Fitting a minibinder to a Streptomyces AbfB domain-containing protein

The starting design is a 64-residue minibinder that lays its second and third helices against the strands and loops of its target, an AbfB domain-containing protein from Streptomyces.

Target sequence: MSTKASAPAKRGGHPSPAAPRAAESPVLPHGDPTPTPAKSPFRQGGSPKATGGEIAVRSLNHPGDYWHLSGDDVKLGPLTSAAARRAATFRLVKGLANGRCYSFATAGGGYLNARDGLLRAGDDDGSPAFERDATFCPRPSAFAGGTSLESAAHSGRFLRHDGSRLRLDPYRNTDLYRADSAFLLVDKPA

Starting binder: MSEREKEKAKIIAKMKKYGFTDEEIDEFFAELDSFIDDDDGGYLPAEMEMLSNLAISRHKRRNR

Backbone model:
Amino acid sequence: MSTKASAPAKRGGHPSPAAPRAAESPVLPHGDPTPTPAKSPFRQGGSPKATGGEIAVRSLNHPGDYWHLSGDDVKLGPLTSAAARRAATFRLVKGLANGRCYSFATAGGGYLNARDGLLRAGDDDGSPAFERDATFCPRPSAFAGGTSLESAAHSGRFLRHDGSRLRLDPYRNTDLYRADSAFLLVDKPA
Amino acid sequence: MSEREKEKAKIIAKMKKYGFTDEEIDEFFAELDSFIDDDDGGYLPAEMEMLSNLAISRHKRRNR
Repeated sequence: MSTKASAPAKRGGHPSPAAPRAAESPVLPHGDPTPTPAKSPFRQGGSPKATGGEIAVRSLNHPGDYWHLSGDDVKLGPLTSAAARRAATFRLVKGLANGRCYSFATAGGGYLNARDGLLRAGDDDGSPAFERDATFCPRPSAFAGGTSLESAAHSGRFLRHDGSRLRLDPYRNTDLYRADSAFLLVDKPA
Repeated sequence: MSEREKEKAKIIAKMKKYGFTDEEIDEFFAELDSFIDDDDGGYLPAEMEMLSNLAISRHKRRNR
């Protein structure tokens, strides 16, 4: 019967808002750096570790290669510098168009989106079209540990790498498509 | 057993393999439940897989 989901962040002696419902004020989310978790239209509680924070995306069939920004384009490749590691760091957030799916926020304040079939960074203009293009829904992969990402804007189209580019392509029942569309979300690389 | 329950059992076993305590596993699923349980009765199996792998990645970093 214990309801202890308390996160005992025992450095600095902060009360943690691990208990769900009563944390309504930003009085002291101190061991937890979340800015405004308690007043969200979500259920009570701060940003969940499982769905928030900084992440990177790694290819399953090219396990040394990560999504990274090159300008506004997302490329797949190795991370060989601190700048590359920063360019591969995104925030995983609830989908802009569908709270059951996810969006990838960039350090520049925009989101990854698959307008015109290529994954690129762009600013949220608030339009339903942009927000759908920036929302991706996890789907089963044929490979253990992998996840495929279906577009909320274009059902039946999944993110896959094509060379070093990330494309949104219609599903094809081939080993190559299944392998190229399998990704792993990991902690940020730095 | 539903697909969600089968996936949950698989993920629990995987997290134990990577050294998660029962308490850490309970916290993971509590976080997921608090985040999405209002919309349609819980998270999808693929969502659980994706987020558990992220949790494992973070756990390995902390415990290396």

On the binder's third helix, Met50 rests on target Tyr102, Pro138, Thr147 and Leu185, Leu54 meets target Ile55 and Val186, and Arg58 and Arg61 form salt bridges with target Asp187. From the second helix, Phe35 reaches target Thr51 and Lys94. All structures and outcomes here come from computer prediction, with nothing measured in the laboratory. Every substitution is made in the binder, on the current lead, which is the best design so far.

Problem. What happens on changing serine 34 to threonine and alanine 46 to threonine?

Solution. The mutant ranks about the same, so the starting design remains the lead. Position 34 makes no lasting contact either way. Despite a shift in pose, Thr46 lies against target Pro138, Arg139 and Pro140 as alanine did, suggesting room for a small branched side chain.

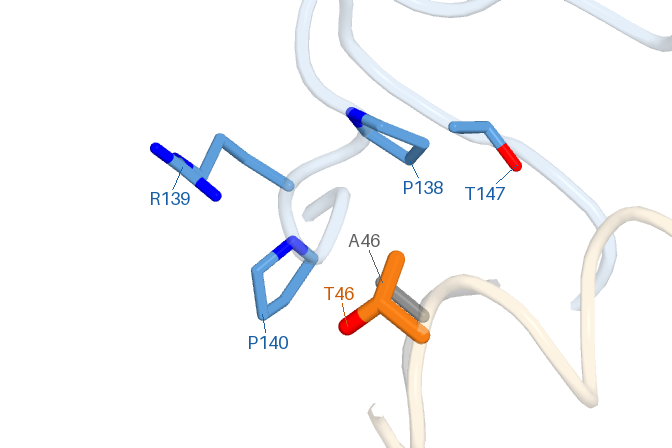
Alanine 46 to threonine beside target Pro138, Arg139 and Pro140, with the old side chain gray, the new one orange and target residues blue. Throughout, dashed lines are the polar contacts of just the one model drawn; the text follows the consensus of the predictions, so the two can differ.

Problem. How does the design respond to phenylalanine 35 to lysine with aspartate 38 to isoleucine?

Solution. The calculation shows no real preference, and the lead stands. The binder shifts, and Lys35 keeps target Thr51 but loses Lys94, while position 38 stays clear of the target. The ring appears dispensable in this pose.

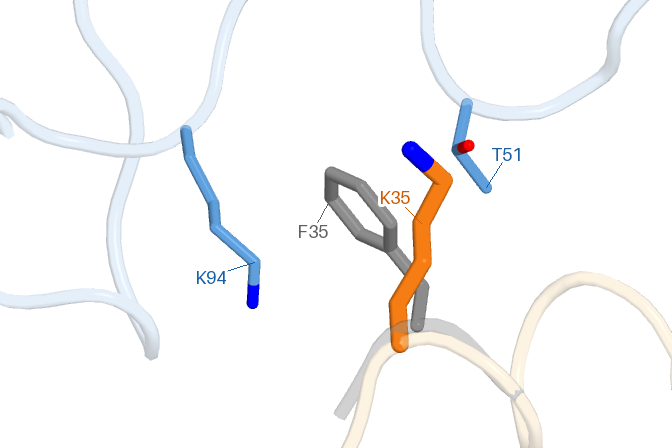
Phenylalanine 35 to lysine near target Thr51 and Lys94, with the old binder laid onto the new pose.

Problem. What follows from phenylalanine 28 to leucine and aspartate 40 to glycine?

Solution. This mutant ranks worse and is dropped. Leu28 still touches target Ala50, but Gly40 gives up a salt bridge to target Arg100, and the pose moves. The lost charge pair or a floppier loop could be responsible, though the smaller residue at 28 may contribute.

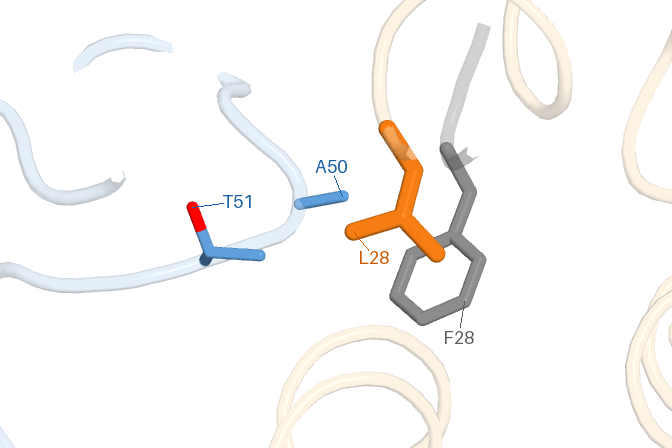
Phenylalanine 28 to leucine beside target Ala50 and Thr51.

Problem. How does a mutant fare with glutamate 27 to lysine, alanine 30 to lysine, leucine 44 to asparagine and glutamate 47 to serine?

Solution. It is predicted to bind better and becomes the current lead, carrying all four substitutions forward. Neither lysine holds a target contact, and loop residue Asn44 only grazes target Pro138 and Arg139. Ser47 preserves glutamate's hydrogen bond and packing with target Tyr102, using a shorter, uncharged side chain. In the shifted pose, binder Phe35 also reaches target Val93. A closer fit is plausible, but no single substitution can be credited.

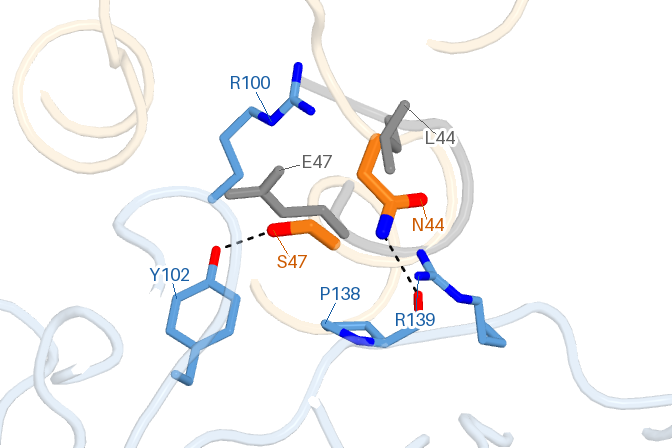
Glutamate 47 to serine and leucine 44 to asparagine, with target Arg100, Tyr102, Pro138 and Arg139.

Problem. What is the effect of aspartate 40 to glutamate, alanine 46 to phenylalanine, methionine 50 to leucine and arginine 61 to isoleucine?

Solution. The mutant ranks far worse and is discarded. Leu50 keeps target Thr147 and Leu185 but loses Tyr102 and Pro138, perhaps because it lacks methionine's flexible reach. Phe46 brings more bulk to alanine's old neighbors as the pose shifts. Glu40 only brushes target Arg100, and Ile61 touches target Asp187 with no charge to offer it.

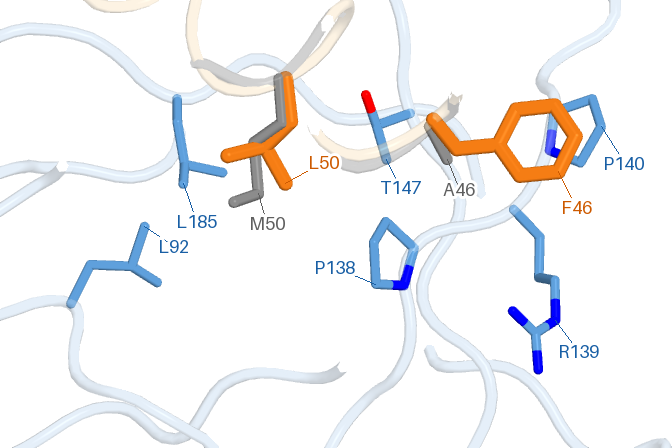
Methionine 50 to leucine and alanine 46 to phenylalanine near target Pro138, Pro140, Thr147 and Leu185, with the old binder laid onto the new pose.

Problem. What about alanine 46 to phenylalanine together with arginine 58 to methionine?

Solution. The calculation strongly disfavors the pair, leaving the lead unchanged. Met58 still touches target Asp187, but cannot reproduce arginine's salt bridge to it or its hydrogen bonds to the backbone of target Gly52 and Glu54. That loss is a likely cause, although Phe46, on the same proline-rich patch as before, may contribute.

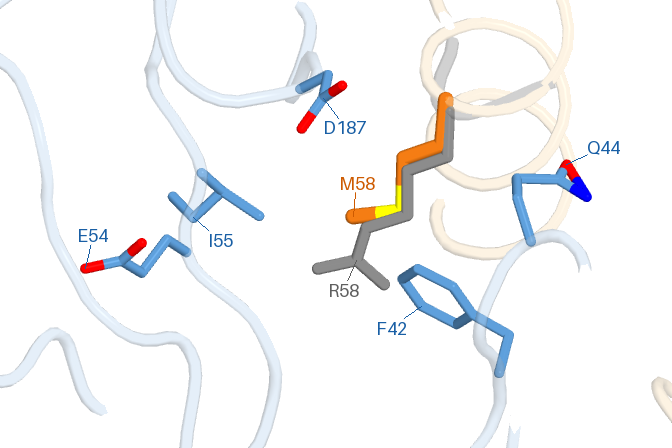
Arginine 58 to methionine near target Glu54, Ile55 and Asp187, with the old binder laid onto the new pose.

Problem. Where does a mutant stand with aspartate 38 to leucine, aspartate 40 to asparagine, asparagine 44 to tyrosine and leucine 54 to alanine?

Solution. It ranks far worse and is not kept. The prediction cannot place it reliably, so its contacts are unknown. In the lead, both aspartates touch target Arg100, and Leu54 covers target Ile55 and Val186. Removing those charges and shrinking that hydrophobic side chain could each hurt.

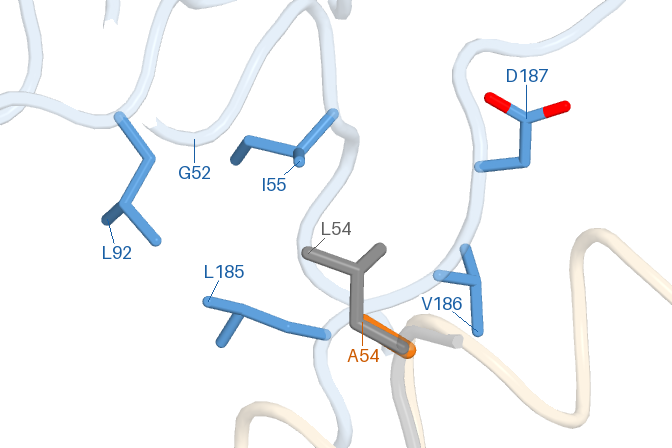
Leucine 54 to alanine near target Ile55, Leu185 and Val186, with the mutant laid onto the earlier design's pose.

Problem. How do serine 47 to methionine and arginine 61 to isoleucine affect the design?

Solution. Predicted binding is far worse, so the lead stays. Met47 touches target Tyr102 but loses the hydrogen bond, and Ile61 drops arginine's light contact with target Asp187 and Lys188. The missing hydrogen bond is a reasonable suspect, though not tested alone.

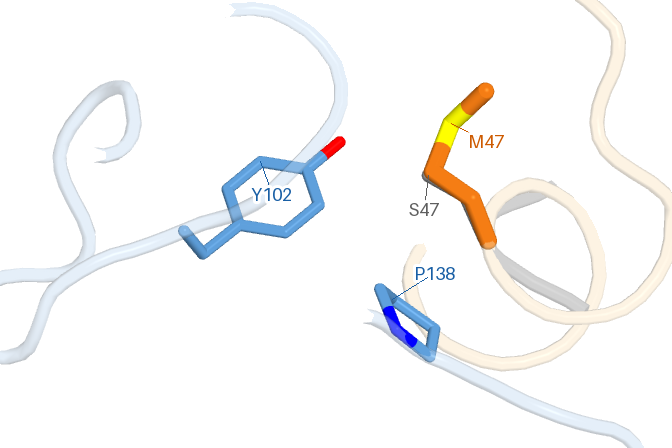
Serine 47 to methionine beside target Tyr102 and Pro138, with the old binder laid onto the new pose.

Problem. What comes of aspartate 37 to glutamate and arginine 58 to glutamate?

Solution. The mutant is disfavored by the calculation and set aside. Glu37 loses only a faint contact with target Lys94. Glu58 forfeits arginine's backbone hydrogen bonds and puts a negative charge beside target Asp187, probably turning attraction into repulsion.

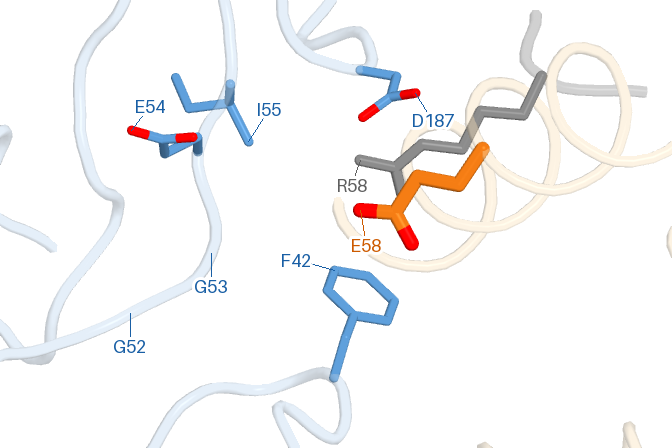
Arginine 58 to glutamate near target Gly52, Glu54 and Asp187.

Problem. What results from phenylalanine 35 to methionine, aspartate 38 to serine, alanine 46 to phenylalanine and leucine 51 to glutamine?

Solution. This combination ranks worse, and the lead holds. Phe35 in the lead spans target Thr51, Val93, Lys94 and Tyr102, whereas Met35 keeps only Thr51. Ser38 leaves target Arg100, and Gln51 trades packing on target Tyr102 for a hydrogen bond to the Thr51 backbone. Phe46 finds no new partners. Thinner packing around the target's tyrosine may explain the decline.

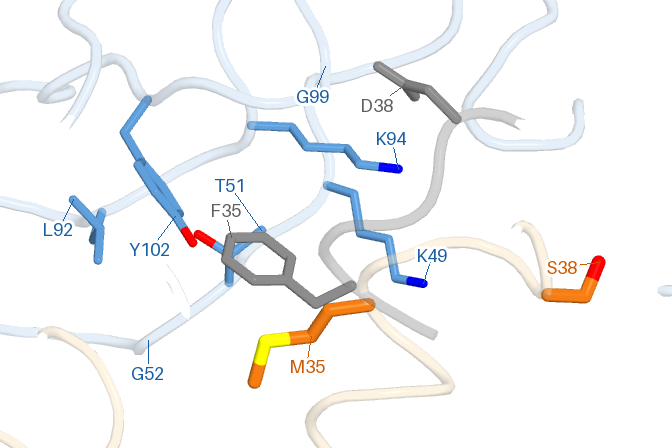
Phenylalanine 35 to methionine and aspartate 38 to serine, with target Thr51, Lys94, Gly99 and Tyr102.

Problem. How does the binder do with phenylalanine 35 to histidine, glycine 42 to alanine, alanine 46 to phenylalanine and methionine 50 to lysine?

Solution. It is predicted to bind far worse and is discarded. No trustworthy pose emerges, so any explanation rests on the lead's structure. There, Lys50 would bring a charge into a largely hydrophobic site, and His35 would offer a smaller, more polar ring. Ala42 might also restrict the loop, and Phe46 again adds bulk.

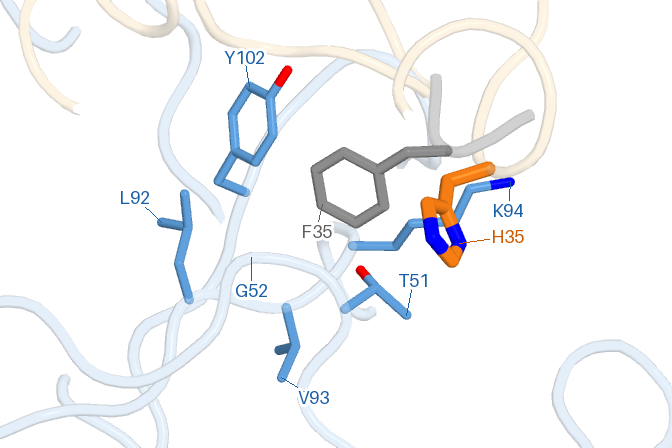
Phenylalanine 35 to histidine near target Thr51, Val93, Lys94 and Tyr102, with the mutant laid onto the earlier design's pose.

Problem. What do serine 34 to glutamine and aspartate 38 to asparagine do?

Solution. The ranking is essentially unchanged, and neither is kept. Gln34 skims target Lys94 as serine did, while Asn38 loses target Arg100. In the shifted pose, binder Phe28 and Glu31 meet target Ala50, and binder Asp37 forms a backbone hydrogen bond with target Gly99, possibly compensating.

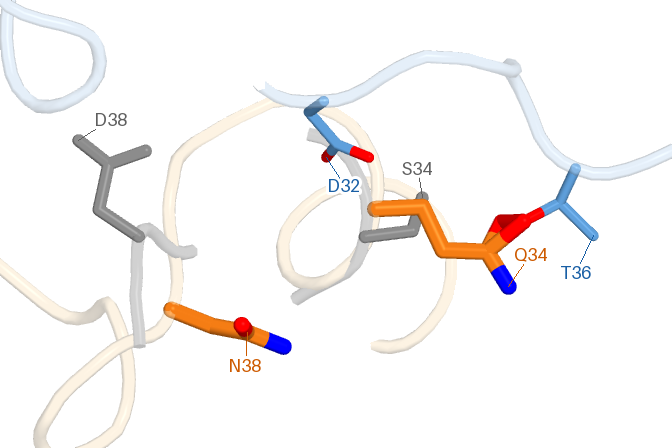
Aspartate 38 to asparagine and serine 34 to glutamine, with target Asp32 and Thr36 and the old binder laid onto the new pose.

Problem. What is the outcome of leucine 32 to tyrosine and tyrosine 43 to phenylalanine?

Solution. The calculation favors this mutant, which becomes the current lead with both substitutions. Tyr32 lightly touches target Phe42 and Tyr102, where leucine had no lasting contact, and position 43 stays off the target. The pose shifts, with binder Arg61 settling on target Asp187 and binder Phe35 losing a backbone hydrogen bond to target Lys94. The new residues' own contacts hardly explain the gain, so the effect may be indirect.

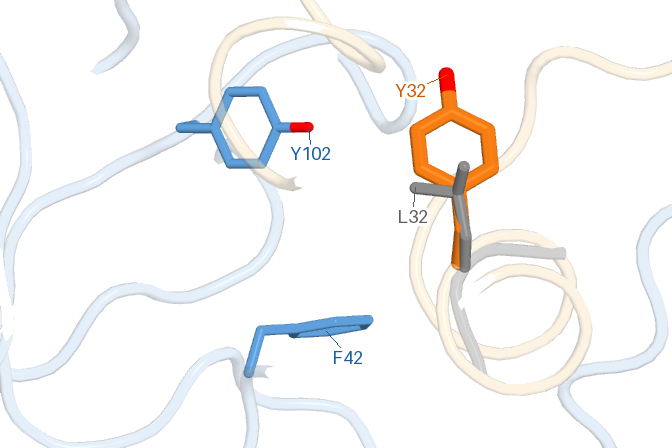
Leucine 32 to tyrosine near target Phe42 and Tyr102, with the old binder laid onto the new pose.

Problem. What happens with glutamate 31 to tryptophan, phenylalanine 35 to leucine, leucine 51 to phenylalanine and serine 57 to glutamate?

Solution. The mutant ranks worse and is not adopted. Trp31 touches target Thr51 but loses glutamate's salt bridge to target Arg43. In the lead, Phe35 now nestles among target residues including Phe42, Leu92, Val93 and Tyr102, but Leu35 retains only Thr51 and Lys94. Glu57 abandons serine's hydrogen bond to the target Asp187 backbone and pairs with the binder's own Arg58. Phe51 adds target Thr51 and Leu92, apparently too little to compensate.

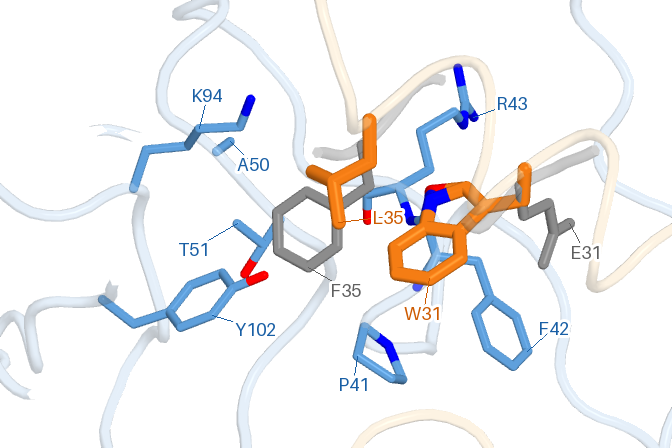
Phenylalanine 35 to leucine and glutamate 31 to tryptophan near target Phe42, Arg43, Thr51 and Lys94, with the old binder laid onto the new pose.

Problem. How does serine 47 to alanine with leucine 54 to serine compare with the current lead?

Solution. It ranks far worse, and the lead is retained. Ala47 touches target Tyr102 and Pro138 but cannot hydrogen-bond through its side chain. Ser54 exchanges hydrophobic packing on target Phe42, Ile55 and Val186 for contact with Leu185, including a hydrogen bond to its backbone. Binder Ser57 also loses its hold on the target. Both substitutions probably cost something, but their shares are unknown.

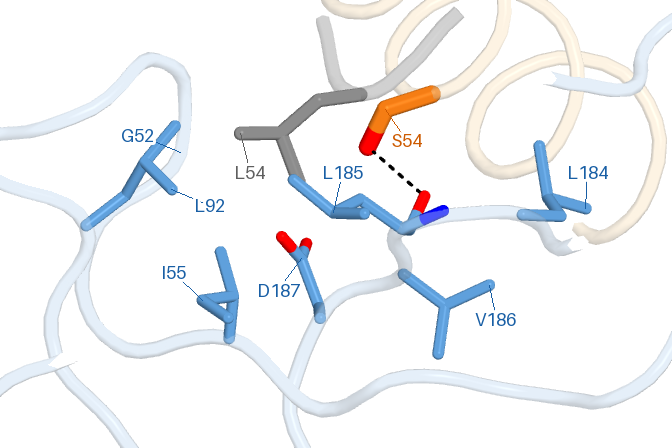
Leucine 54 to serine near target Ile55, Leu185 and Val186.

The best design overall carries Lys27, Lys30, Tyr32, Phe43, Asn44 and Ser47. It ranks far better than the start, and its interface is predicted with confidence.

Final binder: MSEREKEKAKIIAKMKKYGFTDEEIDKFFKEYDSFIDDDDGGFNPASMEMLSNLAISRHKRRNR

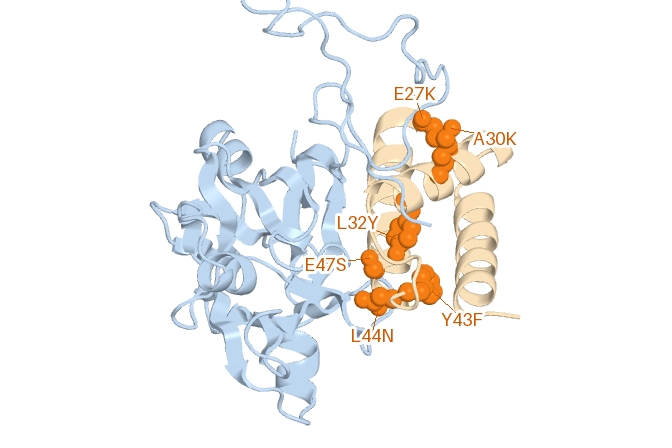
The whole final complex, with the target pale blue, the binder pale orange and side chains that differ from the start as orange spheres.

The predictions favor a hydrophobic center edged by polar contacts, though grouped substitutions make each position's role an inference. Binder position 50 suits flexible methionine between target Tyr102 and Leu185, and position 54 suits leucine against target Phe42, Ile55 and Val186. Phenylalanine at 35 is replaceable in the starting pose but appears valuable in later ones, where it reaches target Val93 and Tyr102.

Around this center, the calculation prefers a small hydrogen-bonding residue at 47 for target Tyr102, and arginine at 58 for target Asp187 and nearby backbone. Binder Glu31, Ser57 and Arg61 supply further polar contacts, while positions 34 and 38 seem tolerant. The disfavored mutants suggest avoiding a large ring at 46, branching or charge at 50, a small side chain at 54, loss of hydrogen bonding at 47, and a neutral or acidic residue at 58.